# A minibinder against the BppU N-terminal domain-containing protein

The starting design is an 86-residue minibinder that lays a β-sheet across strands of its target, the BppU N-terminal domain-containing protein.

Starting design: GINVKGFPSMYAFDNGEGHSTGLEIFFDKDNNFYAILIDVDKETLEVVSDPRLFDAETGEELSYSLLSDKELEEFEQKAREVVANQ

Target: MKRALIQSVKVTPYTSEDAINREGFLSGILAVKVGSPSGSPTGMAVKLTITESDQQSTGYAPVKDKLVCVGNAPLDDAGVISVTTDAAGGELVNFDLDLVGLKQYIKVKVEISCSGGSTPSCEATAALALGDASEVPV

The two are predicted to dock like this:
């Protein structure tokens, strides 16, 4: 078995709930750009729901490893984490992902939760980078 | 220059062969979304290759010459520091 050479880190746009084939990678970064809110919220958070499957198209369930988001609170039983961000928006919130032990396919639902104000809303844009490639050839 | 708006955290990935990659995902003053990757020797802490710059919304690789010399120096120093602290 040959040792895998370094795979270049891949950075791609990420659409919420796209299937991520993380095979061969031990870690990643999900970067969430928080847009400009409407409705003058007084509170905002980036909310992720993280699920995993052995198959690309079916069988997704909340990740078993609740510590996927390094340096953050554990995911809840539904695979959910919320991270508070400035209600003025225009920030980048990055999630350091520990992929060790996860299934091959991951989905992340990316949402901005808003509170206060009048019918507040805020858009999220995301990018994904996978890294720390496995030493086993693929 | 692309007029970088803020410098959040740079992350280090171990890429084997004695190197780590510093990665930062950032945006400019117009909220265009980018990623930069900088390879650093883990033992010497020298930058070992030209930076790779990407449009993070399309995945297209861009010329790192879009960065000013000052912006590039700041990214490279951040990469050396994050790898040194791994």
């Amino acid at each position: 078995m040959k040792r895998a050479l370094i795979q270049s880190v891949k950075v791609t746009p990420y659409t919420s709930e796209d299937a991520i084939n993380r095979e061969g990678f031990l870690s990643g970064i999900l970067a969430v750009k928080v847009g400009s809110p409407s409705g003058s919220p007084t509170g905002m958070a980036v909310k992720l729901t993280i699920t995993e499957s052995d198959q690309q198209s079916t069988g997704y369930a909340p990740v078993k490893d609740k510590l996927v988001c390094v340096g953050n609170a554990p995911l809840d039983d539904a695979g959910v984490i919320s991270v508070t961000t400035d209600a003025a928006g225009g920030e980048l919130v990055n999630f350091d992902l520990d992929l060790v032990g996860l299934k091959q396919y991951i989905k992340v639902k990316v949402e901005i939760s808003c509170s206060g104000g009048s019918t507040p809303s805020c858009e999220a844009t995301a990018a994904l980078a996978l890294g720390d490639a496995s030493e086993v050839p693929v | 220059g692309i007029n970088v708006k803020g410098f959040p955290s740079m992350y280090a990935f171990d890429n084997g062969e004695g190197h780590s990659t510093g990665l930062e995902i950032f945006f400019d003053k117009d909220n265009n979304f980018y990623a930069i990757l900088i390879d650093v020797d883990k033992e010497t802490l020298e930058v070992v290759s030209d930076p790779r710059l990407f449009d993070a919304e399309t995945g297209e690789e861009l010329s790192y010459s879009l960065l000013s010399d000052k912006e590039l120096e700041e990214f490279e120093q951040k990469a050396r520091e994050v790898v040194a602290n791994q």

In the centre, binder L23, I25 and F33 cover a hydrophobic patch that includes target V11, I29, A31 and A127. On one flank, binder F13 and D14 meet target D132. On the other, binder F27 and E57 reach target K33. All structures and binding effects here are computed predictions, not laboratory measurements.

## The loops near target K33 and L92

Trial 1 makes E57N, replacing a loop glutamate that forms a salt bridge with target K33 and rests against T125. The model expects binding to hold, and the starting design remains the incumbent. The asparagine only grazes target P13, the pose shifts, and binder N31 loses its backbone hydrogen bond to K33. The salt bridge appears dispensable.

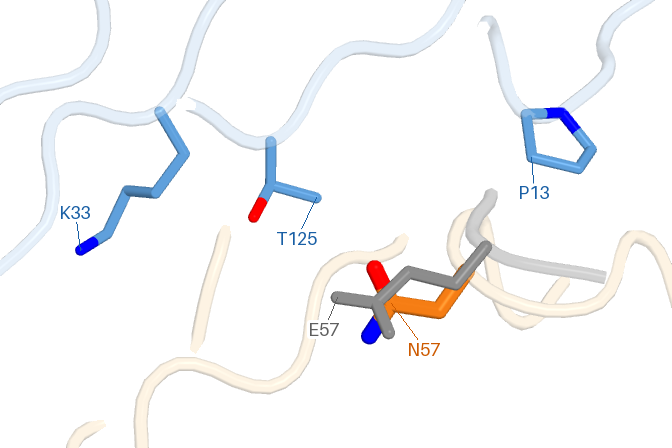
E57N, with the old side chain gray, the new one orange, and target P13, K33 and T125 blue. Dashes in these pictures mark polar contacts in a single prediction; some don't hold up in repeat predictions, and the text doesn't count them.

Trial 2, P8V, changes a loop proline lying against target L92. Binding probably deteriorates sharply. The variant cannot be placed reliably, so contacts offer no explanation, though proline's rigidity may help shape this loop.

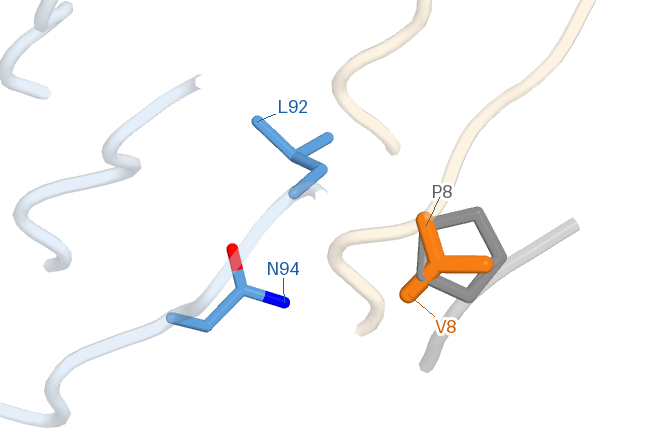
P8V beside target L92 and N94.

## The centre of the sheet

Trial 3 makes I25F in the second strand, where isoleucine contacts target A31. The result is a far stronger predicted binder, which becomes the incumbent. The ring keeps A31 and adds target V11, I29, A127 and A129, probably filling space left above the small alanines.

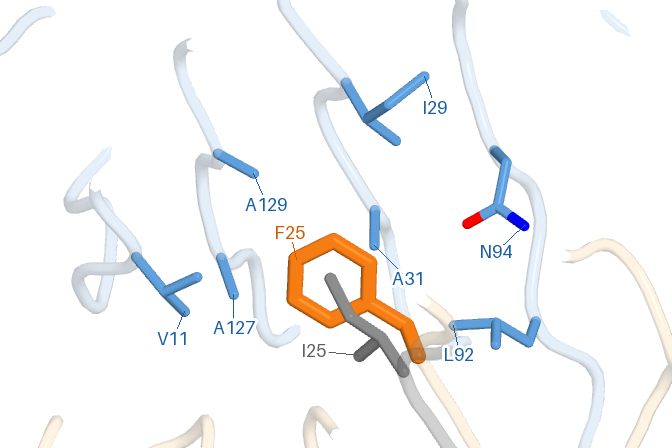
I25F among target V11, I29, A31, A127 and A129.

Trial 4, F25L, exchanges that broadly engaged ring for leucine. The model expects binding to fall steeply. Leucine reaches only target A31, and binder Y11 loses target D96. Hydrophobicity without reach seems insufficient here.

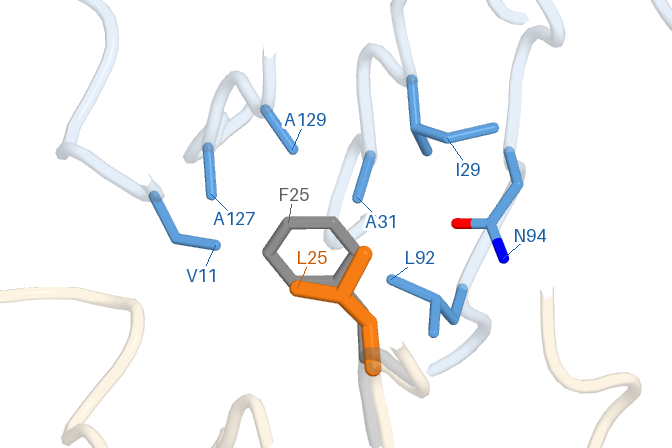
F25L among target V11, I29, A31, A127 and A129.

Trial 5 is Y11M+L23N+L37Y. Binder Y11 contacts target I29, N94 and D96, while L23 meets I29 and L37 meets V9. Binding probably deteriorates greatly. In a shifted pose, the methionine lies against target G28, I29, A129 and G131, the tyrosine keeps V9, and the asparagine has no lasting partner. A polar group in the hydrophobic centre may be costly, but its effect is not isolated.

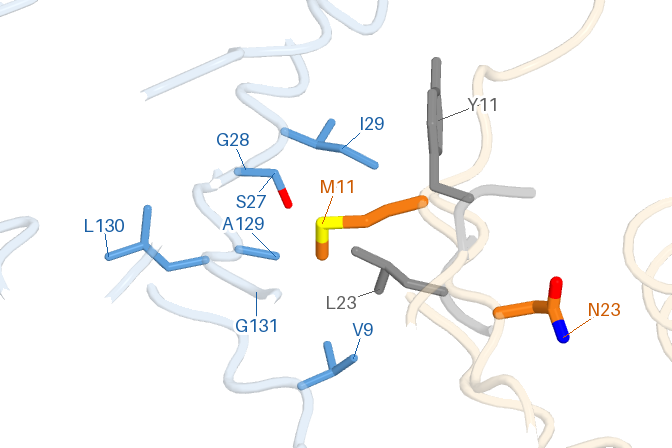
Y11M and L23N near target G28, I29, A129 and G131.

## The flanks and surrounding loops

Trial 6 is F7R+F33A+E57D. Binder F7 brushes target L92, F33 covers A31, K33, L92, T125 and A127, and E57 meets T125. With these swaps, the design ends up a weaker predicted binder. The arginine finds no stable contact and the alanine just reaches target K33, with which the aspartate forms a salt bridge. Losing the F33 ring is a plausible cause, though untested alone.

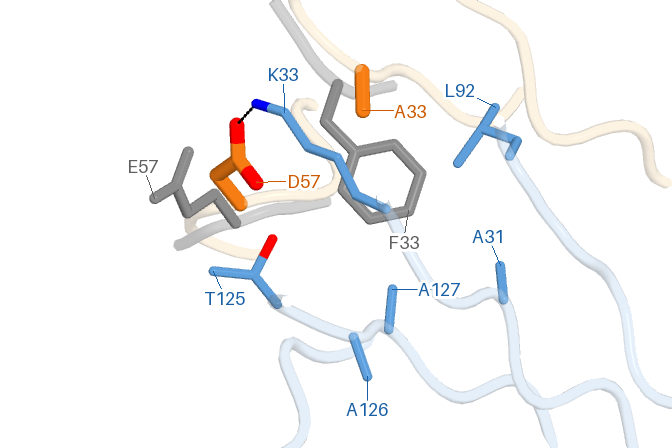
F33A and E57D near target A31, K33, L92 and T125.

Trial 7, E17P, alters a loop residue in faint contact with target V138. The model expects a large fall in binding. The binder adopts a different pose, with the proline making no consistent contact. Proline's restricted backbone may distort this loop.

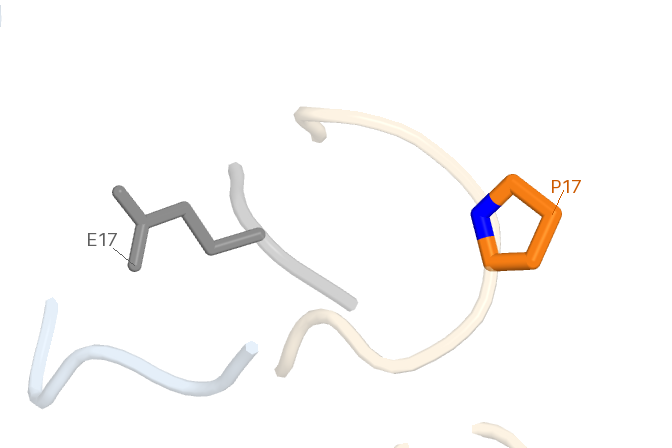
E17P, with the old binder overlaid on the new pose and no target residue close enough to draw.

Trial 8, Y11F, removes the hydroxyl from a first-strand ring touching target I29, N94 and D96. Binding probably persists unchanged, and the incumbent stays. Phenylalanine retains I29 and N94, suggesting that the hydroxyl and the D96 contact add little.

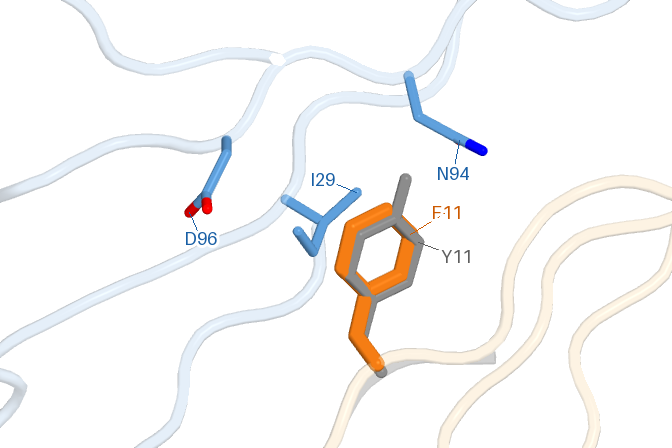
Y11F beside target I29, N94 and D96.

Trial 9 repeats E57N, now with the glutamate resting only against target T125. The variant is predicted to bind much like the incumbent and is not kept. Asparagine skims target P13 and T125, so the charge again seems unnecessary.

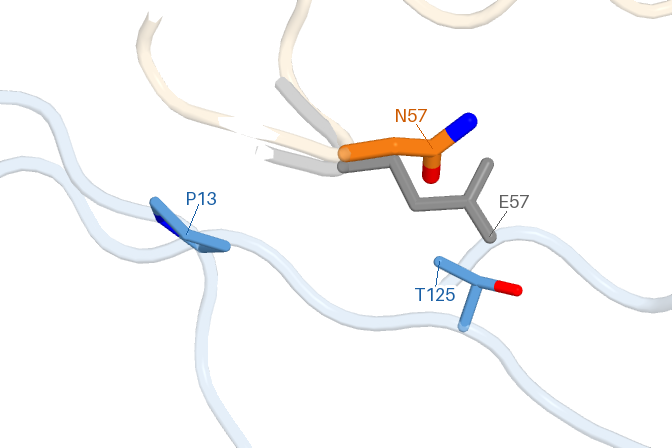
E57N beside target P13 and T125.

Trial 10, N15W, enlarges a loop residue that lightly touches target S8 and V136. The model expects binding to fall. Tryptophan lies against target L5, I6 and Q7, and these added contacts do not explain the loss.

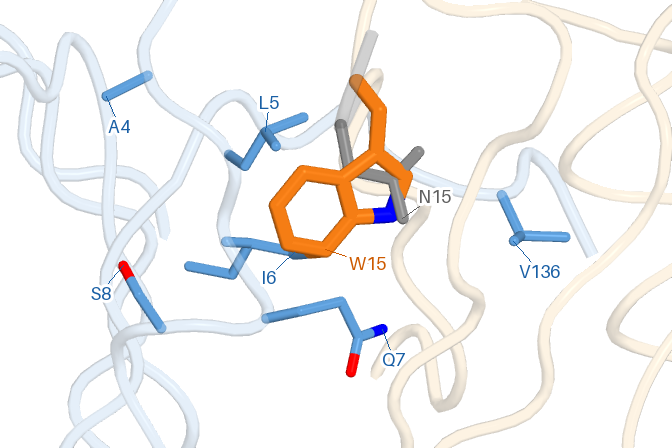
N15W near target L5, I6, Q7, S8 and V136.

Trial 11 is F13N+D14Y+R52H. Binder F13 sits among target V9, S27, G28, I29, G131 and D132, D14 makes a backbone hydrogen bond to D132, and R52 has no regular partner. Binding probably deteriorates severely. The pose changes: the asparagine grazes target Q7, the histidine grazes I6, and the tyrosine meets A133 and V136. Losing both ring and hydrogen bond may unseat this flank.

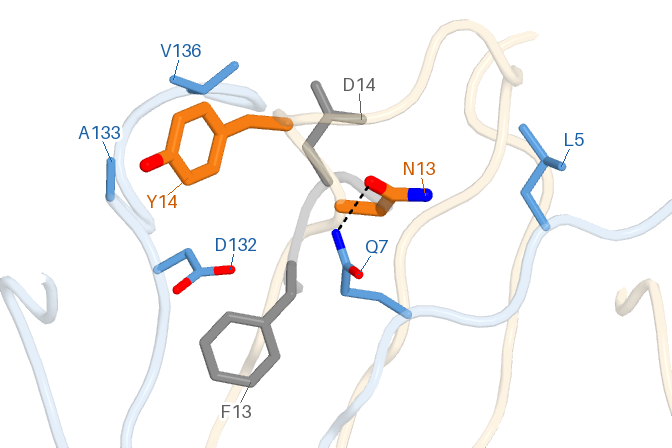
F13N and D14Y near target Q7, D132, A133 and V136, with the old binder overlaid on the new pose.

Trial 12, E61K, reverses the charge of a loop residue with no sustained target contact. Predicted binding ends up level with the incumbent, which stays. Lysine also finds no partner, probably explaining the indifference.

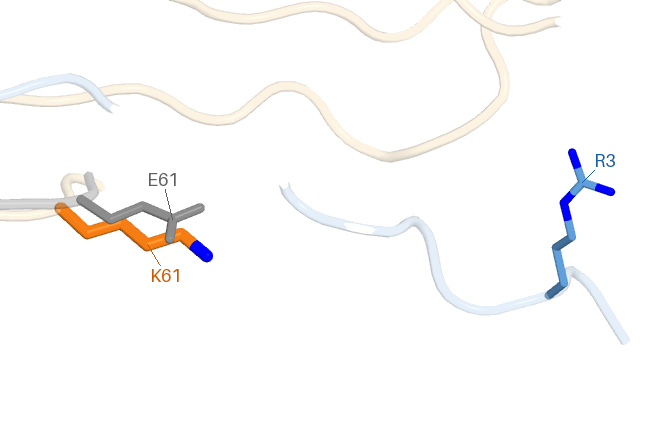
E61K with target R3.

## The edge at target K33 and E91

Trial 13 makes F27I in the second strand, where the ring contacts target K33, G90, E91 and L92. The model expects binding to rise, and this becomes the incumbent. Isoleucine keeps only K33 and E91, while binder F33 gains target A126. A smaller side chain may let the neighbouring sheet settle better.

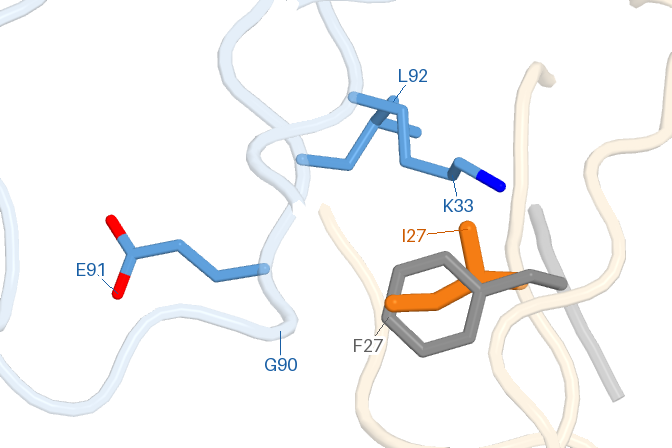
F27I beside target K33, G90, E91 and L92.

Trial 14 is A12P+E17D+I27L. Binder A12 brushes target D132, E17 now contacts I6, and I27 meets K33 and E91. Binding probably improves, and all three substitutions carry forward. The proline has no persistent contact, the aspartate keeps I6, and the leucine adds target L92. Binder L23 also gains target A129. Leucine may fit better, or proline may stiffen the backbone, but their contributions cannot be separated.

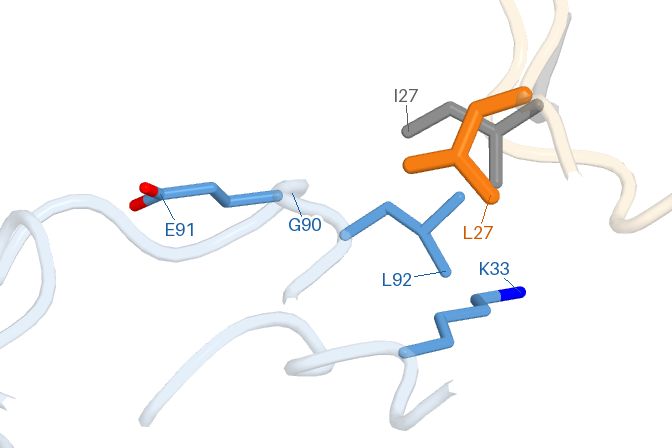
I27L beside target K33, G90, E91 and L92.

## The hydrophobic patch and its borders

Trial 15, F25M, replaces the ring covering target V11, I29, A31, A127 and A129. The variant ends up about equal in modelled binding, so F25 stays. Methionine trades V11 for target L128, while binder A35 picks up V11 and L23 loses A129. Its long chain apparently spans the patch as leucine and isoleucine do not.

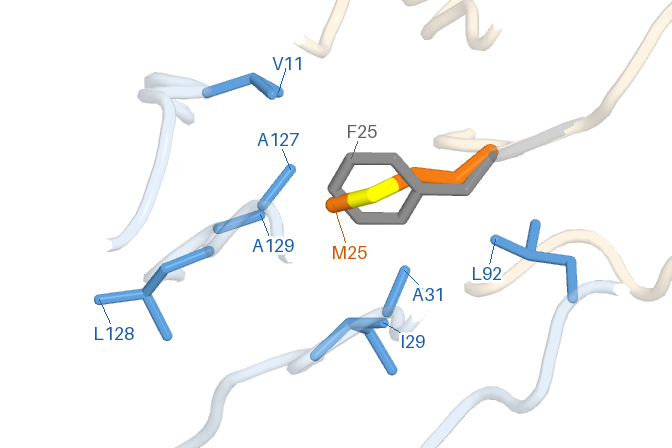
F25M among target V11, I29, A31, A127, L128 and A129.

Trial 16, G59R, adds a side chain where a loop glycine grazes target P13. The model expects binding to hold, and glycine is retained. Arginine rests against P13, binder F25 gains target L128, and E57 forms a salt bridge with target K33. These additions seem to count for little.

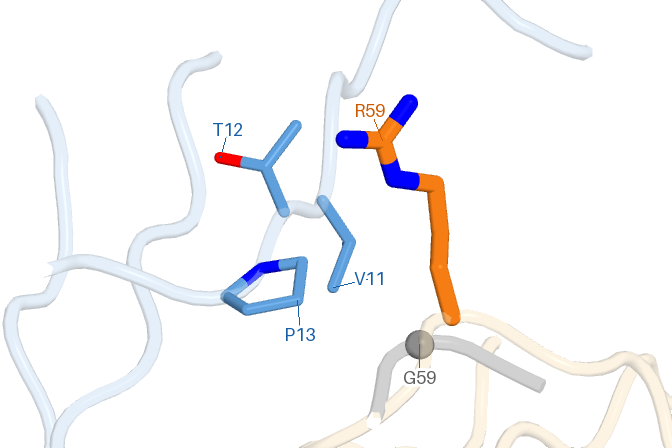
G59R near target V11, T12 and P13.

Trial 17, E57D, shortens the acid lying against target T125. Binding probably remains unchanged, as does the incumbent. Aspartate makes a salt bridge with target K33 and a hydrogen bond to T125, while binder F33 loses T125. Competition from water may limit the value of these polar contacts.

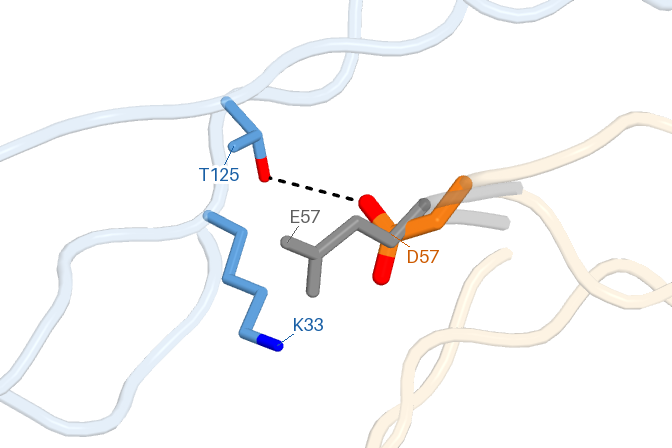
E57D beside target K33 and T125.

Trial 18 makes F13N alone, removing the ring seated among target V9, S27, G28, I29, G131 and D132. The result is a weaker predicted binder. Asparagine keeps V9 and G131 and hydrogen-bonds to the D132 backbone, which apparently cannot replace the ring's packing. The loss is smaller than in trial 11, although both the incumbent and the accompanying substitutions differ.

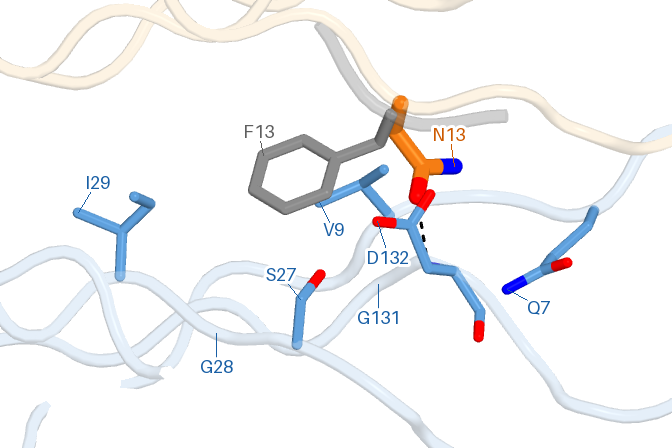
F13N among target V9, S27, G28, I29, G131 and D132.

## The whole interface

The best design comes from trial 14. It carries A12P+E17D+I25F+F27L relative to the start and is predicted to bind far better, with a confidently modelled interface.

Final design: GINVKGFPSMYPFDNGDGHSTGLEFFLDKDNNFYAILIDVDKETLEVVSDPRLFDAETGEELSYSLLSDKELEEFEQKAREVVANQ

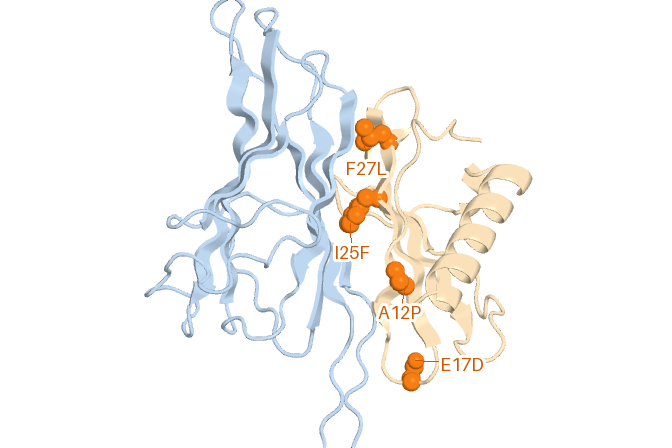
The final complex, with the target pale blue, the binder pale orange, and side chains that differ from the start as orange spheres.

The predictions favor a hydrophobic sheet with a far-reaching side chain, phenylalanine or methionine, at binder position 25 over target I29, A31, A127 and A129. They favor phenylalanine at 13 and an aliphatic residue, isoleucine or leucine, at 27. Either tyrosine or phenylalanine serves at 11. Keeping binder L23, F33 and the D14 backbone hydrogen bond also looks favorable, though that evidence comes from combined substitutions.

They disfavor isoleucine or leucine at 25, asparagine at 13 and, in the loops, valine at 8, tryptophan at 15 and proline at 17. Changing charge or adding polar contacts at binder positions 57, 59 and 61 leaves predicted binding about the same.